Mutating a minibinder against a Bacteroidota general stress protein

The target is a general stress protein from Bacteroidota, or possibly one domain of it: MNWKKLSTMEDLQSAIEESHQTPVGLFKHSTRCSISATAKDRLERNWSKIDGKISPYYLDLIAHRDISNAIQDTFGITHESPQFILLKNGKAVYHESHFGIQVSEIAEQI

The starting binder, which serves as the first reference, is: MTYEEFMKELVRLDSYQEEAETFEEKKRYSEEQKRILKEMAKRGLISEELLNEFLSLFEKNLEYIKNQ

Structure prediction before any mutation:
């Protein structure tokens, strides 16, 4: 699994634009937290089930609070850590948090 | 305690872990999370298989943090 990084506001805009061609997954996580690390590992282990169907982006919440705020403001989704948000055609069509983040549920949204 | 109440506590401890300044503080919060996970398994709220997966992943994360 190859994560694309959200490191700038331009990266977020590019991910939103890409969602008009391919569903985009935004994964917000904290690299220093047990639940967040667990969610990331479970996504990575199971990602082969949806590989090529969703373009996966990750956001380091410790490093990029501004991008996290922009996601909340843009899509009206209250921030959680960890959180997965699925974009289609520039819109958030699904989101889930914590241990609720499961590839099987994400696959149902495609 | 319900599954949801246990989950809120785990999330709260994750936030404390993020804000903690030292590895020893972060470790203490993670150990409390492990204790909660074990209690959930005793009550049948999560399976033993799921418990073992979480414990393993939590330990991997602590080793990652320690080596930063």
């Amino acid at each position: 699994m190859n994560w694309k990084k959200l490191s700038t506001m331009e990266d977020l805009q590019s991910a939103i634009e890409e969602s008009h061609q391919t569903p985009v997954g935004l994964f917000k996580h904290s690299t220093r937290c047990s639940i967040s690390a667990t969610a990331k590992d479970r996504l990575e282990r199971n990602w082969s089930k949806i590989d090529g169907k969703i373009s996966p982006y990750y956001l380091d919440l410790i490093a990029h609070r501004d991008i996290s705020n922009a996601i909340q403001d843009t899509f009206g989704i209250t921030h959680e850590s960890p959180q997965f948000i699925l974009l289609k055609n520039g819109k958030a069509v699904y989101h889930e948090s914590h241990f609720g983040i499961q590839v099987s549920e994400i696959a149902e949204q495609i | 305690m319900t599954y949801e109440e246990f989950m809120k506590e785990l999330v709260r401890l994750d936030s404390y872990q993020e804000e903690a300044e030292t590895f020893e503080e972060k470790k203490r919060y993670s150990e409390e999370q492990k204790r909660i996970l074990k209690e959930m398994a005793k009550r049948g709220l999560i399976s033993e298989e799921l418990l073992n997966e979480f414990l393993s992943l939590f330990e991997k994360n602590l080793e990652y943090i320690k080596n930063q």

Every structure and outcome here reflects a computed picture of the interface, and none comes from an experiment.

Q: In the binder's first helix, M7 and L10 both rest against target F99, while the terminal Q68 has no lasting partner. What does M7E/L10Y/Q68K do?

A: It is predicted to be deleterious, and the reference stays. The mutant cannot be placed on the target with confidence. A charge and a bulkier polar ring may suit the nonpolar F99 poorly, though their effects cannot be separated.

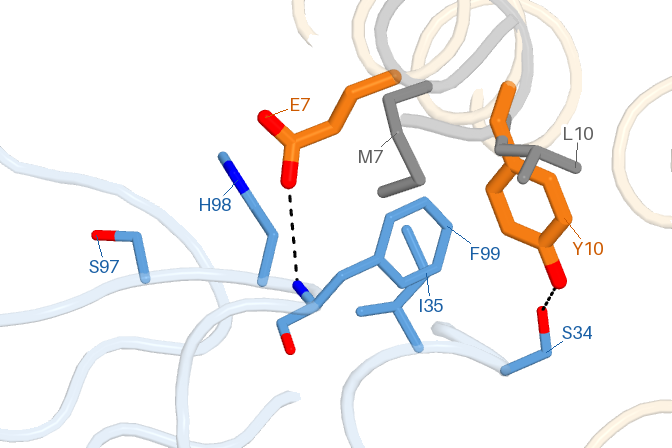
M7E and L10Y near target S34, I35, H98 and F99, with old side chains in gray, new ones in orange and target residues in blue. Dashes in these pictures mark polar contacts in a single prediction; the text counts only contacts that most of the models share.

Q: Binder E18 lies against target C33. In the third helix, L50 grazes target R42 and E53 forms a salt bridge with target R45. How does E18Q/L50M/E53P fare?

A: It comes out behind in the prediction, with no reliable binding geometry. Proline is a plausible cause, since it removes the charge needed for the salt bridge and tends to disrupt a helix.

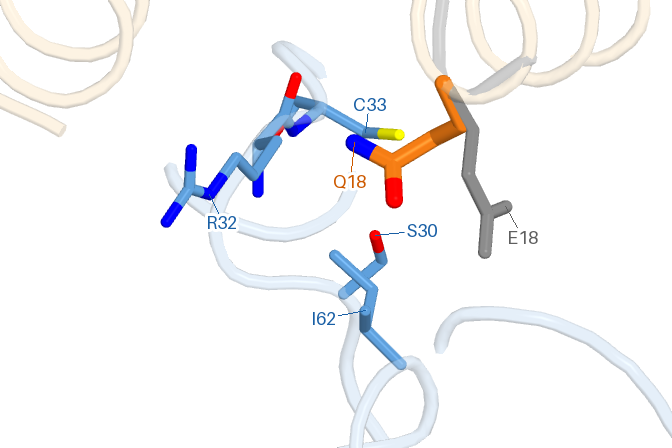
E18Q overlaid on the reference pose, with target S30, R32, C33 and I62.

Q: Binder M7, E18, N61 and I65 touch target F99, C33, A37 and R32, respectively. What follows from M7W/E18F/N61A/I65V?

A: Predicted affinity decreases, and the model finds no convincing arrangement. The large rings might crowd the interface while the shorter side chains leave gaps, but no single mutation can be blamed.

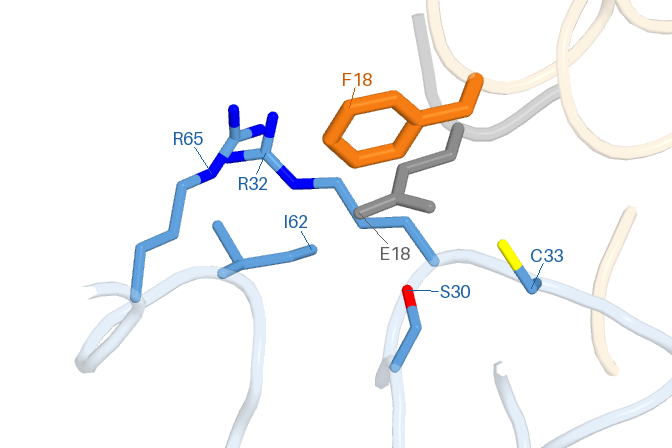
E18F among target S30, R32, C33, I62 and R65.

Q: Binder F54 nestles against target T38, R42 and F99, I65 meets target R32, and K38 has no regular contact. What is the effect of K38R/F54K/I65L?

A: The mutant is less likely to bind, by the model, and its placement is uncertain. F54K is the natural suspect, as it trades a nonpolar ring for a positive charge beside a target arginine.

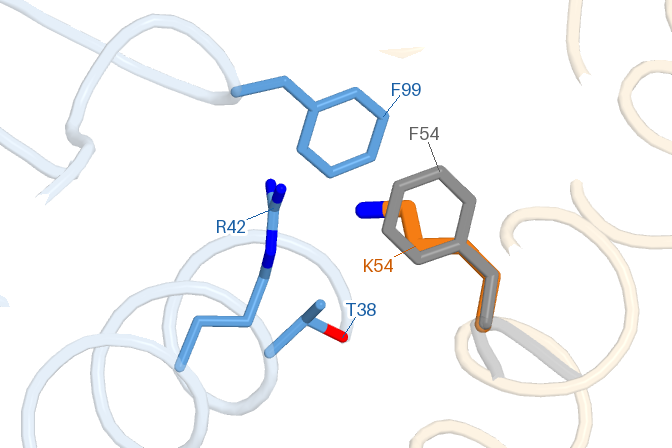
F54K superimposed on the reference pose, beside target T38, R42 and F99.

Q: Binder D14 touches target C33 and I35 and hydrogen-bonds to the target backbone at S34 and I35. Binder E53 pairs with target R45, and L57 leans on target T38 and D41. How does D14Y/E53R/L57F compare?

A: It falls behind in the prediction, so the starting design remains the reference. No dependable complex emerges. Tyrosine probably cannot reproduce the aspartate's backbone bonds, and the new arginine may be repelled by target R45.

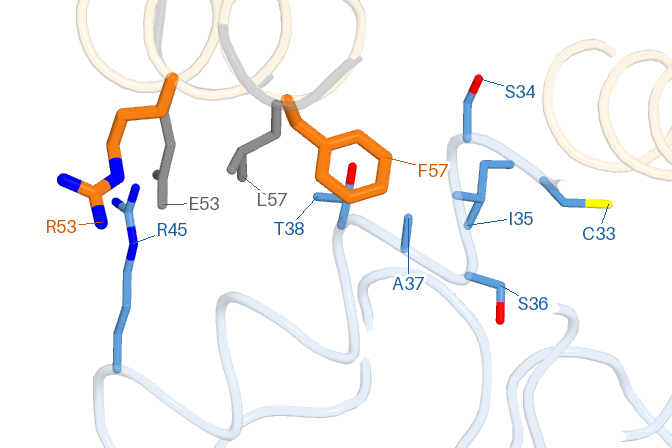
L57F and E53R laid onto the reference pose, with target C33 through T38 and R45.

Q: Binder Q17, in the first helix, hydrogen-bonds to target S34. What happens with Q17I alone?

A: Predicted affinity increases, and this mutant becomes the reference. I17 only brushes target R32. Elsewhere, binder L10 gains contact with target I35, and L50 with target R42 and F99, while binder D14 loses its backbone bonds and its packing against target I35. The benefit may come from a shift toward nonpolar packing, since the isoleucine's own contact hardly explains it.

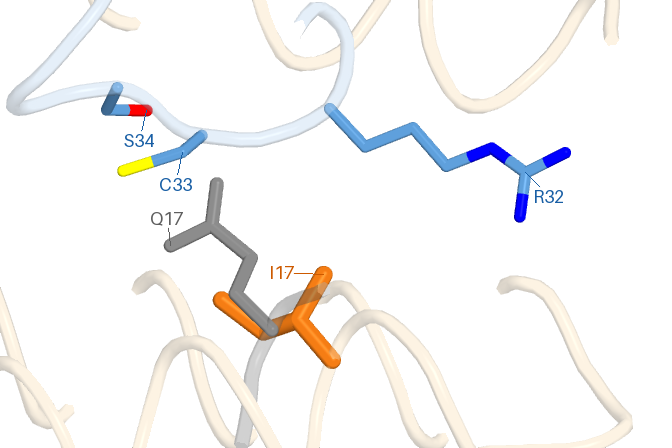
Q17I next to target R32, C33 and S34.

Q: Binder E18 now lightly touches target R32 and R65, E53 bridges to target R42 and R45, and F54 sits against target S34. What does E18W/E53H/F54N do?

A: It is predicted to be strongly deleterious, leaving no trustworthy pose. Losing the acid that pairs with both arginines is a likely cause, and the bulky tryptophan and polar asparagine may add to it.

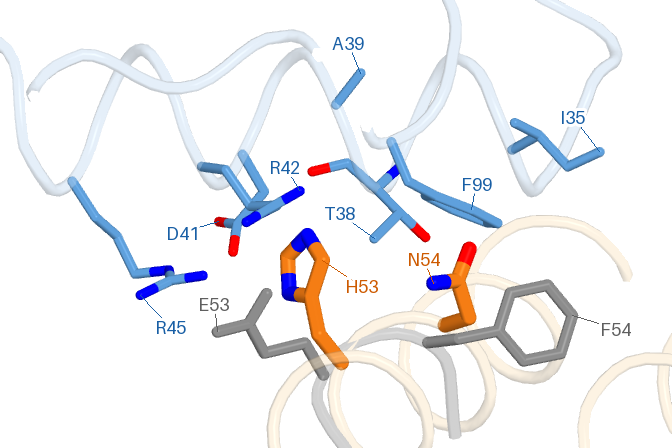
E53H and F54N on the reference pose, near target I35, T38, D41, R42, R45 and F99.

Q: Binder V11 touches target H98 and F54 touches target S34, whereas E9 and the second helix's K26 lack stable contacts. Where does E9L/V11K/K26M/F54L land?

A: It comes out ahead in the prediction, and all four mutations are kept. L54 fits against target I35, T38 and F99, and M26 against target R32. K11 touches target H98 and forms a salt bridge with target E80, while L9 stays unengaged. Binder I17 and E18 gain backbone hydrogen bonds to target R32, although a few packing contacts elsewhere disappear. A better nonpolar fit and a closer hold on that arginine could both contribute.

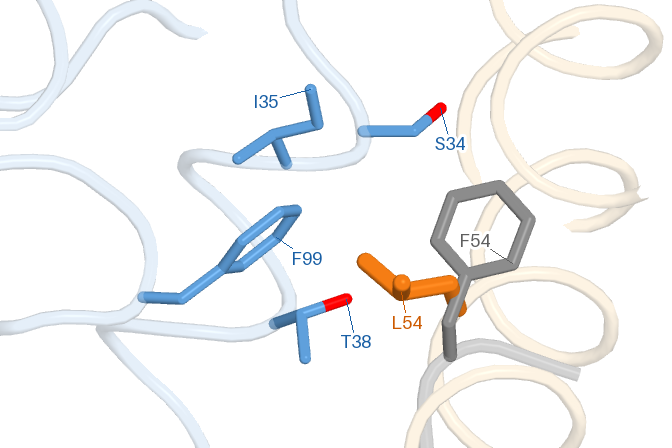
F54L with target S34, I35, T38 and F99.

Q: Binder M26 lies along target R32. Does M26Q change the prediction?

A: The mutation is predicted to be neutral, and the reference keeps methionine. Glutamine covers the same arginine, suggesting that either long side chain will serve. Binder E18 trades bonds to target R65 and H79 for contacts with target S30 and C33, and binder E19 loses a salt bridge, with no evident net effect.

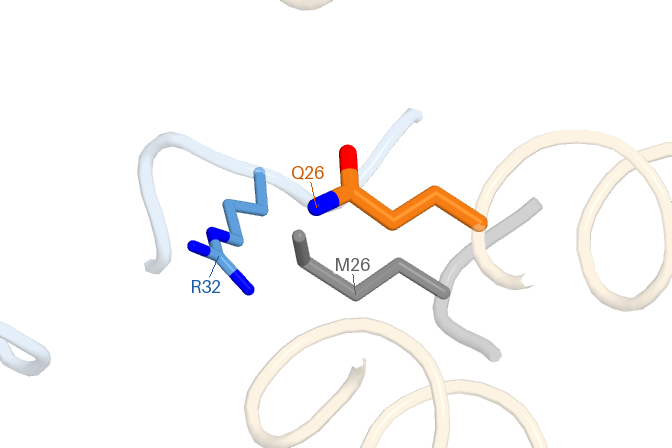
M26Q beside target R32.

Q: Binder E19 forms a salt bridge with target R65, Y64 skims target T31, and S15 has no consistent partner. What comes of S15D/E19A/Y64W?

A: By the model, this mutant is more likely to bind, and it takes over as the reference. The new side chains contribute little directly: D15 has no partner, A19 grazes target R32, and W64 still only skims target T31. Binder E18 moves toward target S30 and C33, but it does so in the neutral M26Q too, so the contacts leave this gain unexplained.

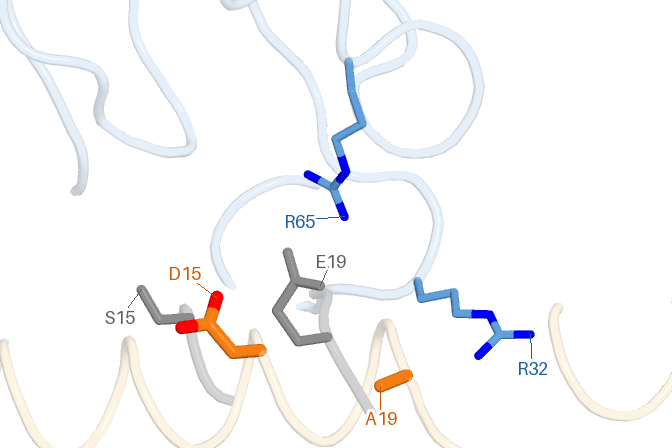
E19A and S15D, shown with target R32 and R65.

Q: Binder E18 contacts target S30, R32, C33 and I62 and pairs with target R65. Binder L50 touches target F99, and E53 bridges to target R42 and R45. What does E18D/L50Q/E53R yield?

A: Predicted affinity decreases sharply, and the binder has no well-defined position. Arginine at 53 would face two positive charges. The shorter acid at 18 and the polar group at 50 may also fit less well.

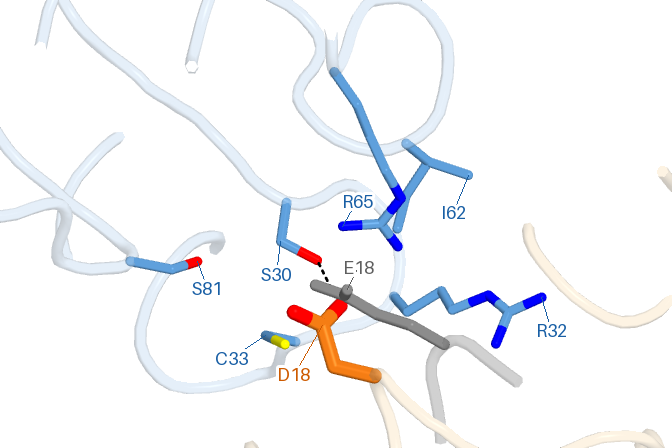
E18D amid target S30, R32, C33, I62 and R65.

Q: Besides pairing with target R42 and R45, binder E53 touches target T38 and sits close to the like charge of target D41. What is the balance for E53V?

A: It comes out far behind in the prediction, without a credible bound structure. This single mutation shows that the glutamate matters in its own right. Its salt bridges probably outweigh any repulsion from target D41.

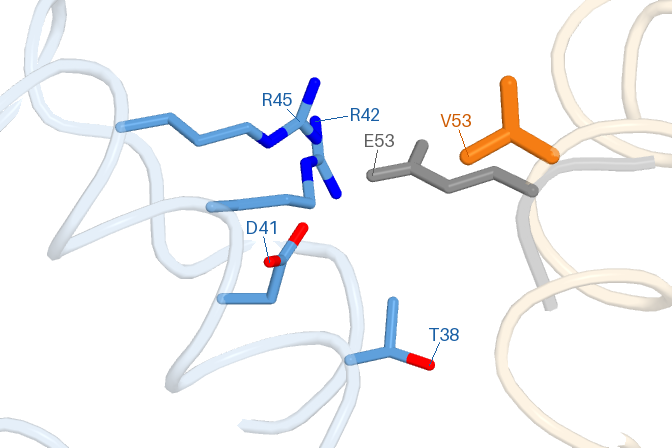
E53V facing target T38, D41, R42 and R45.

Q: Binder I17 holds target R32 through packing and a backbone hydrogen bond. Binder N61 bonds to target S34 and the R32 backbone and touches target A37, while N52 has no lasting contact. How does I17T/N52D/N61H fare?

A: It is much less likely to bind, by the model, and is set aside. T17 scarcely reaches target R32, and D52 has no partner. H61 bonds to target S34 and the T31 backbone and lies against target R32, C33 and A37. Binder L10 and K60 gain contacts, while binder E18, M26 and I46 lose some. A looser hold on target R32 may be responsible.

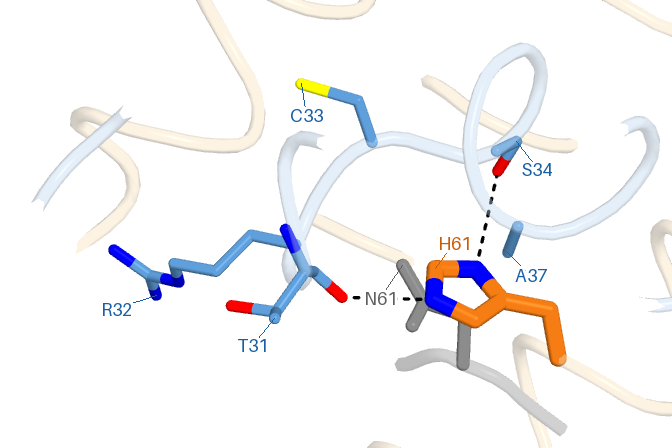
N61H, as part of the triple mutant, near target T31, R32, C33, S34 and A37.

Q: The reference still has N61 against target R32, S34 and A37. What does N61H do by itself?

A: It is predicted to be beneficial and joins the reference. The histidine again bonds to target T31 and S34 and covers target R32, C33, S34 and A37, although binder L54 loses touch with target I35. The ring seems to add packing while preserving hydrogen bonding. The previous loss therefore points to I17T, N52D or both.

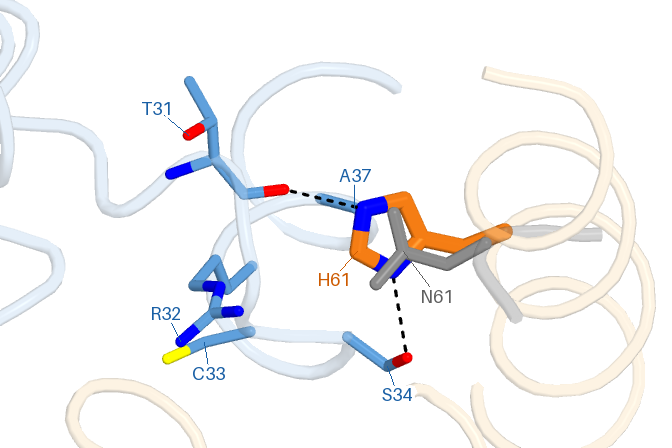
N61H alone, with target T31, R32, C33, S34 and A37.

Q: Binder I17 still lies against target R32 and bonds to it through the backbone. What is the effect of I17V?

A: Predicted affinity decreases greatly, so isoleucine stays. Valine touches the arginine but lacks the backbone bond. Binder E18 also loses target I62, and binder I46 loses target F99, while binder K11 and K60 gain salt bridges. The mutant containing T17 shows the same losses, suggesting that isoleucine's extra carbon helps seat this end of the helix.

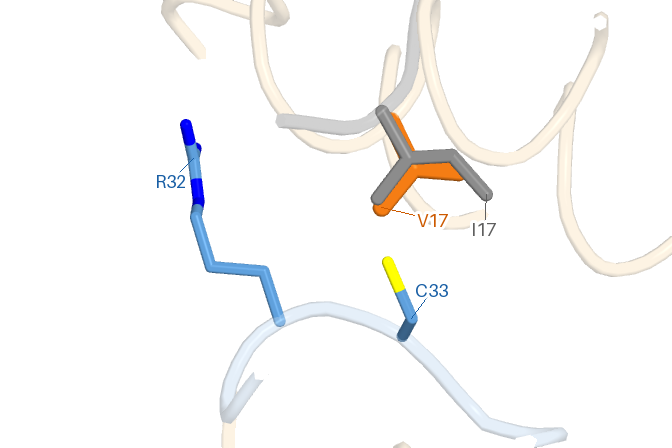
I17V alongside target R32 and C33.

Q: Binder L10 meets target I35, which Q33 only brushes. Binder E18 bonds to target S30, R32 and R65 and touches target C33 and I62. What results from L10F/E18M/Q33L?

A: The combination is predicted to be highly deleterious. F10 and L33 both lie against target I35, and F10 also reaches target H98. M18 keeps the backbone bond to target R32 and touches target L61 and I62, but the hydrogen bond to target S30 and the salt bridge to target R65 are gone. The added packing probably cannot replace them, though E18M is not tested alone.

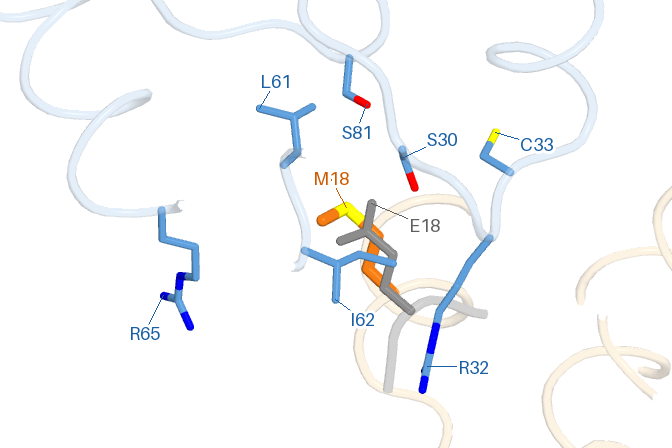
E18M surrounded by target S30, R32, C33, L61, I62 and R65.

Q: In the present reference, binder L50 rests on target F99, and binder K11 and S30 have no persistent contacts. How does K11I/S30I/L50E compare?

A: Predicted affinity increases, and the three mutations are retained. E50 forms a salt bridge with target R42, I11 meets target H98, and I30 grazes target S34. Binder D14 regains its bonds to the target backbone, and binder L10 moves from target I35 to F99. A second acid by the target's arginines plausibly helps, but the credit cannot be divided.

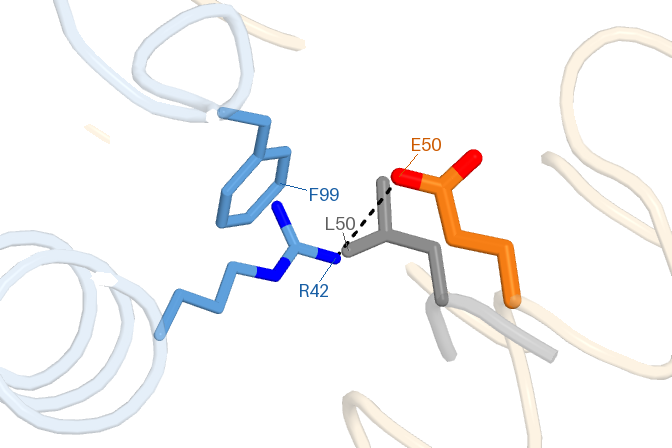
L50E near target R42 and F99.

This mutant is the best design overall, far ahead of the start in the prediction and with a confidently modelled interface. It carries E9L/V11I/S15D/Q17I/E19A/K26M/S30I/L50E/F54L/N61H/Y64W, giving the sequence: MTYEEFMKLLIRLDDYIEAAETFEEMKRYIEEQKRILKEMAKRGLISEEELNELLSLFEKHLEWIKNQ

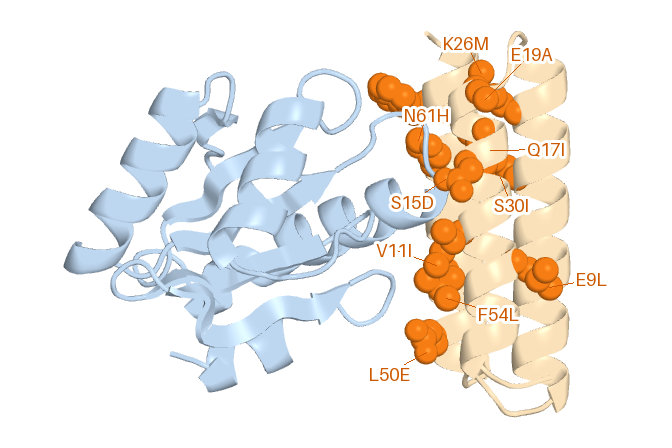
The final complex, with the target in pale blue, the binder in pale orange and side chains that differ from the start as orange spheres.

The predictions favor a binder that meets this target's arginines with acids. The clearest case is binder E53, paired with target R42 and R45 and joined by binder E50. Glutamate also appears preferred at 18, opposite target R65: every mutant replacing it falls behind, though each carries other mutations too.

Along target T31 to A37, the predictions favor close fit combined with hydrogen bonding. Single mutations support isoleucine at binder position 17 and histidine at 61, while position 26 accepts methionine or glutamine. Aspartate at 14 bonds to the target backbone, although its value is not isolated. Target H98 and F99 are covered by nonpolar side chains, from binder M7, L10, I11, L37, L54 and F58.

The changes to avoid, by the model, are removing the negative charge at binder position 53 and shortening the isoleucine at 17. Combined mutants also argue, less firmly, against replacing the glutamate at 18 or putting charged or polar side chains at 7 and 54.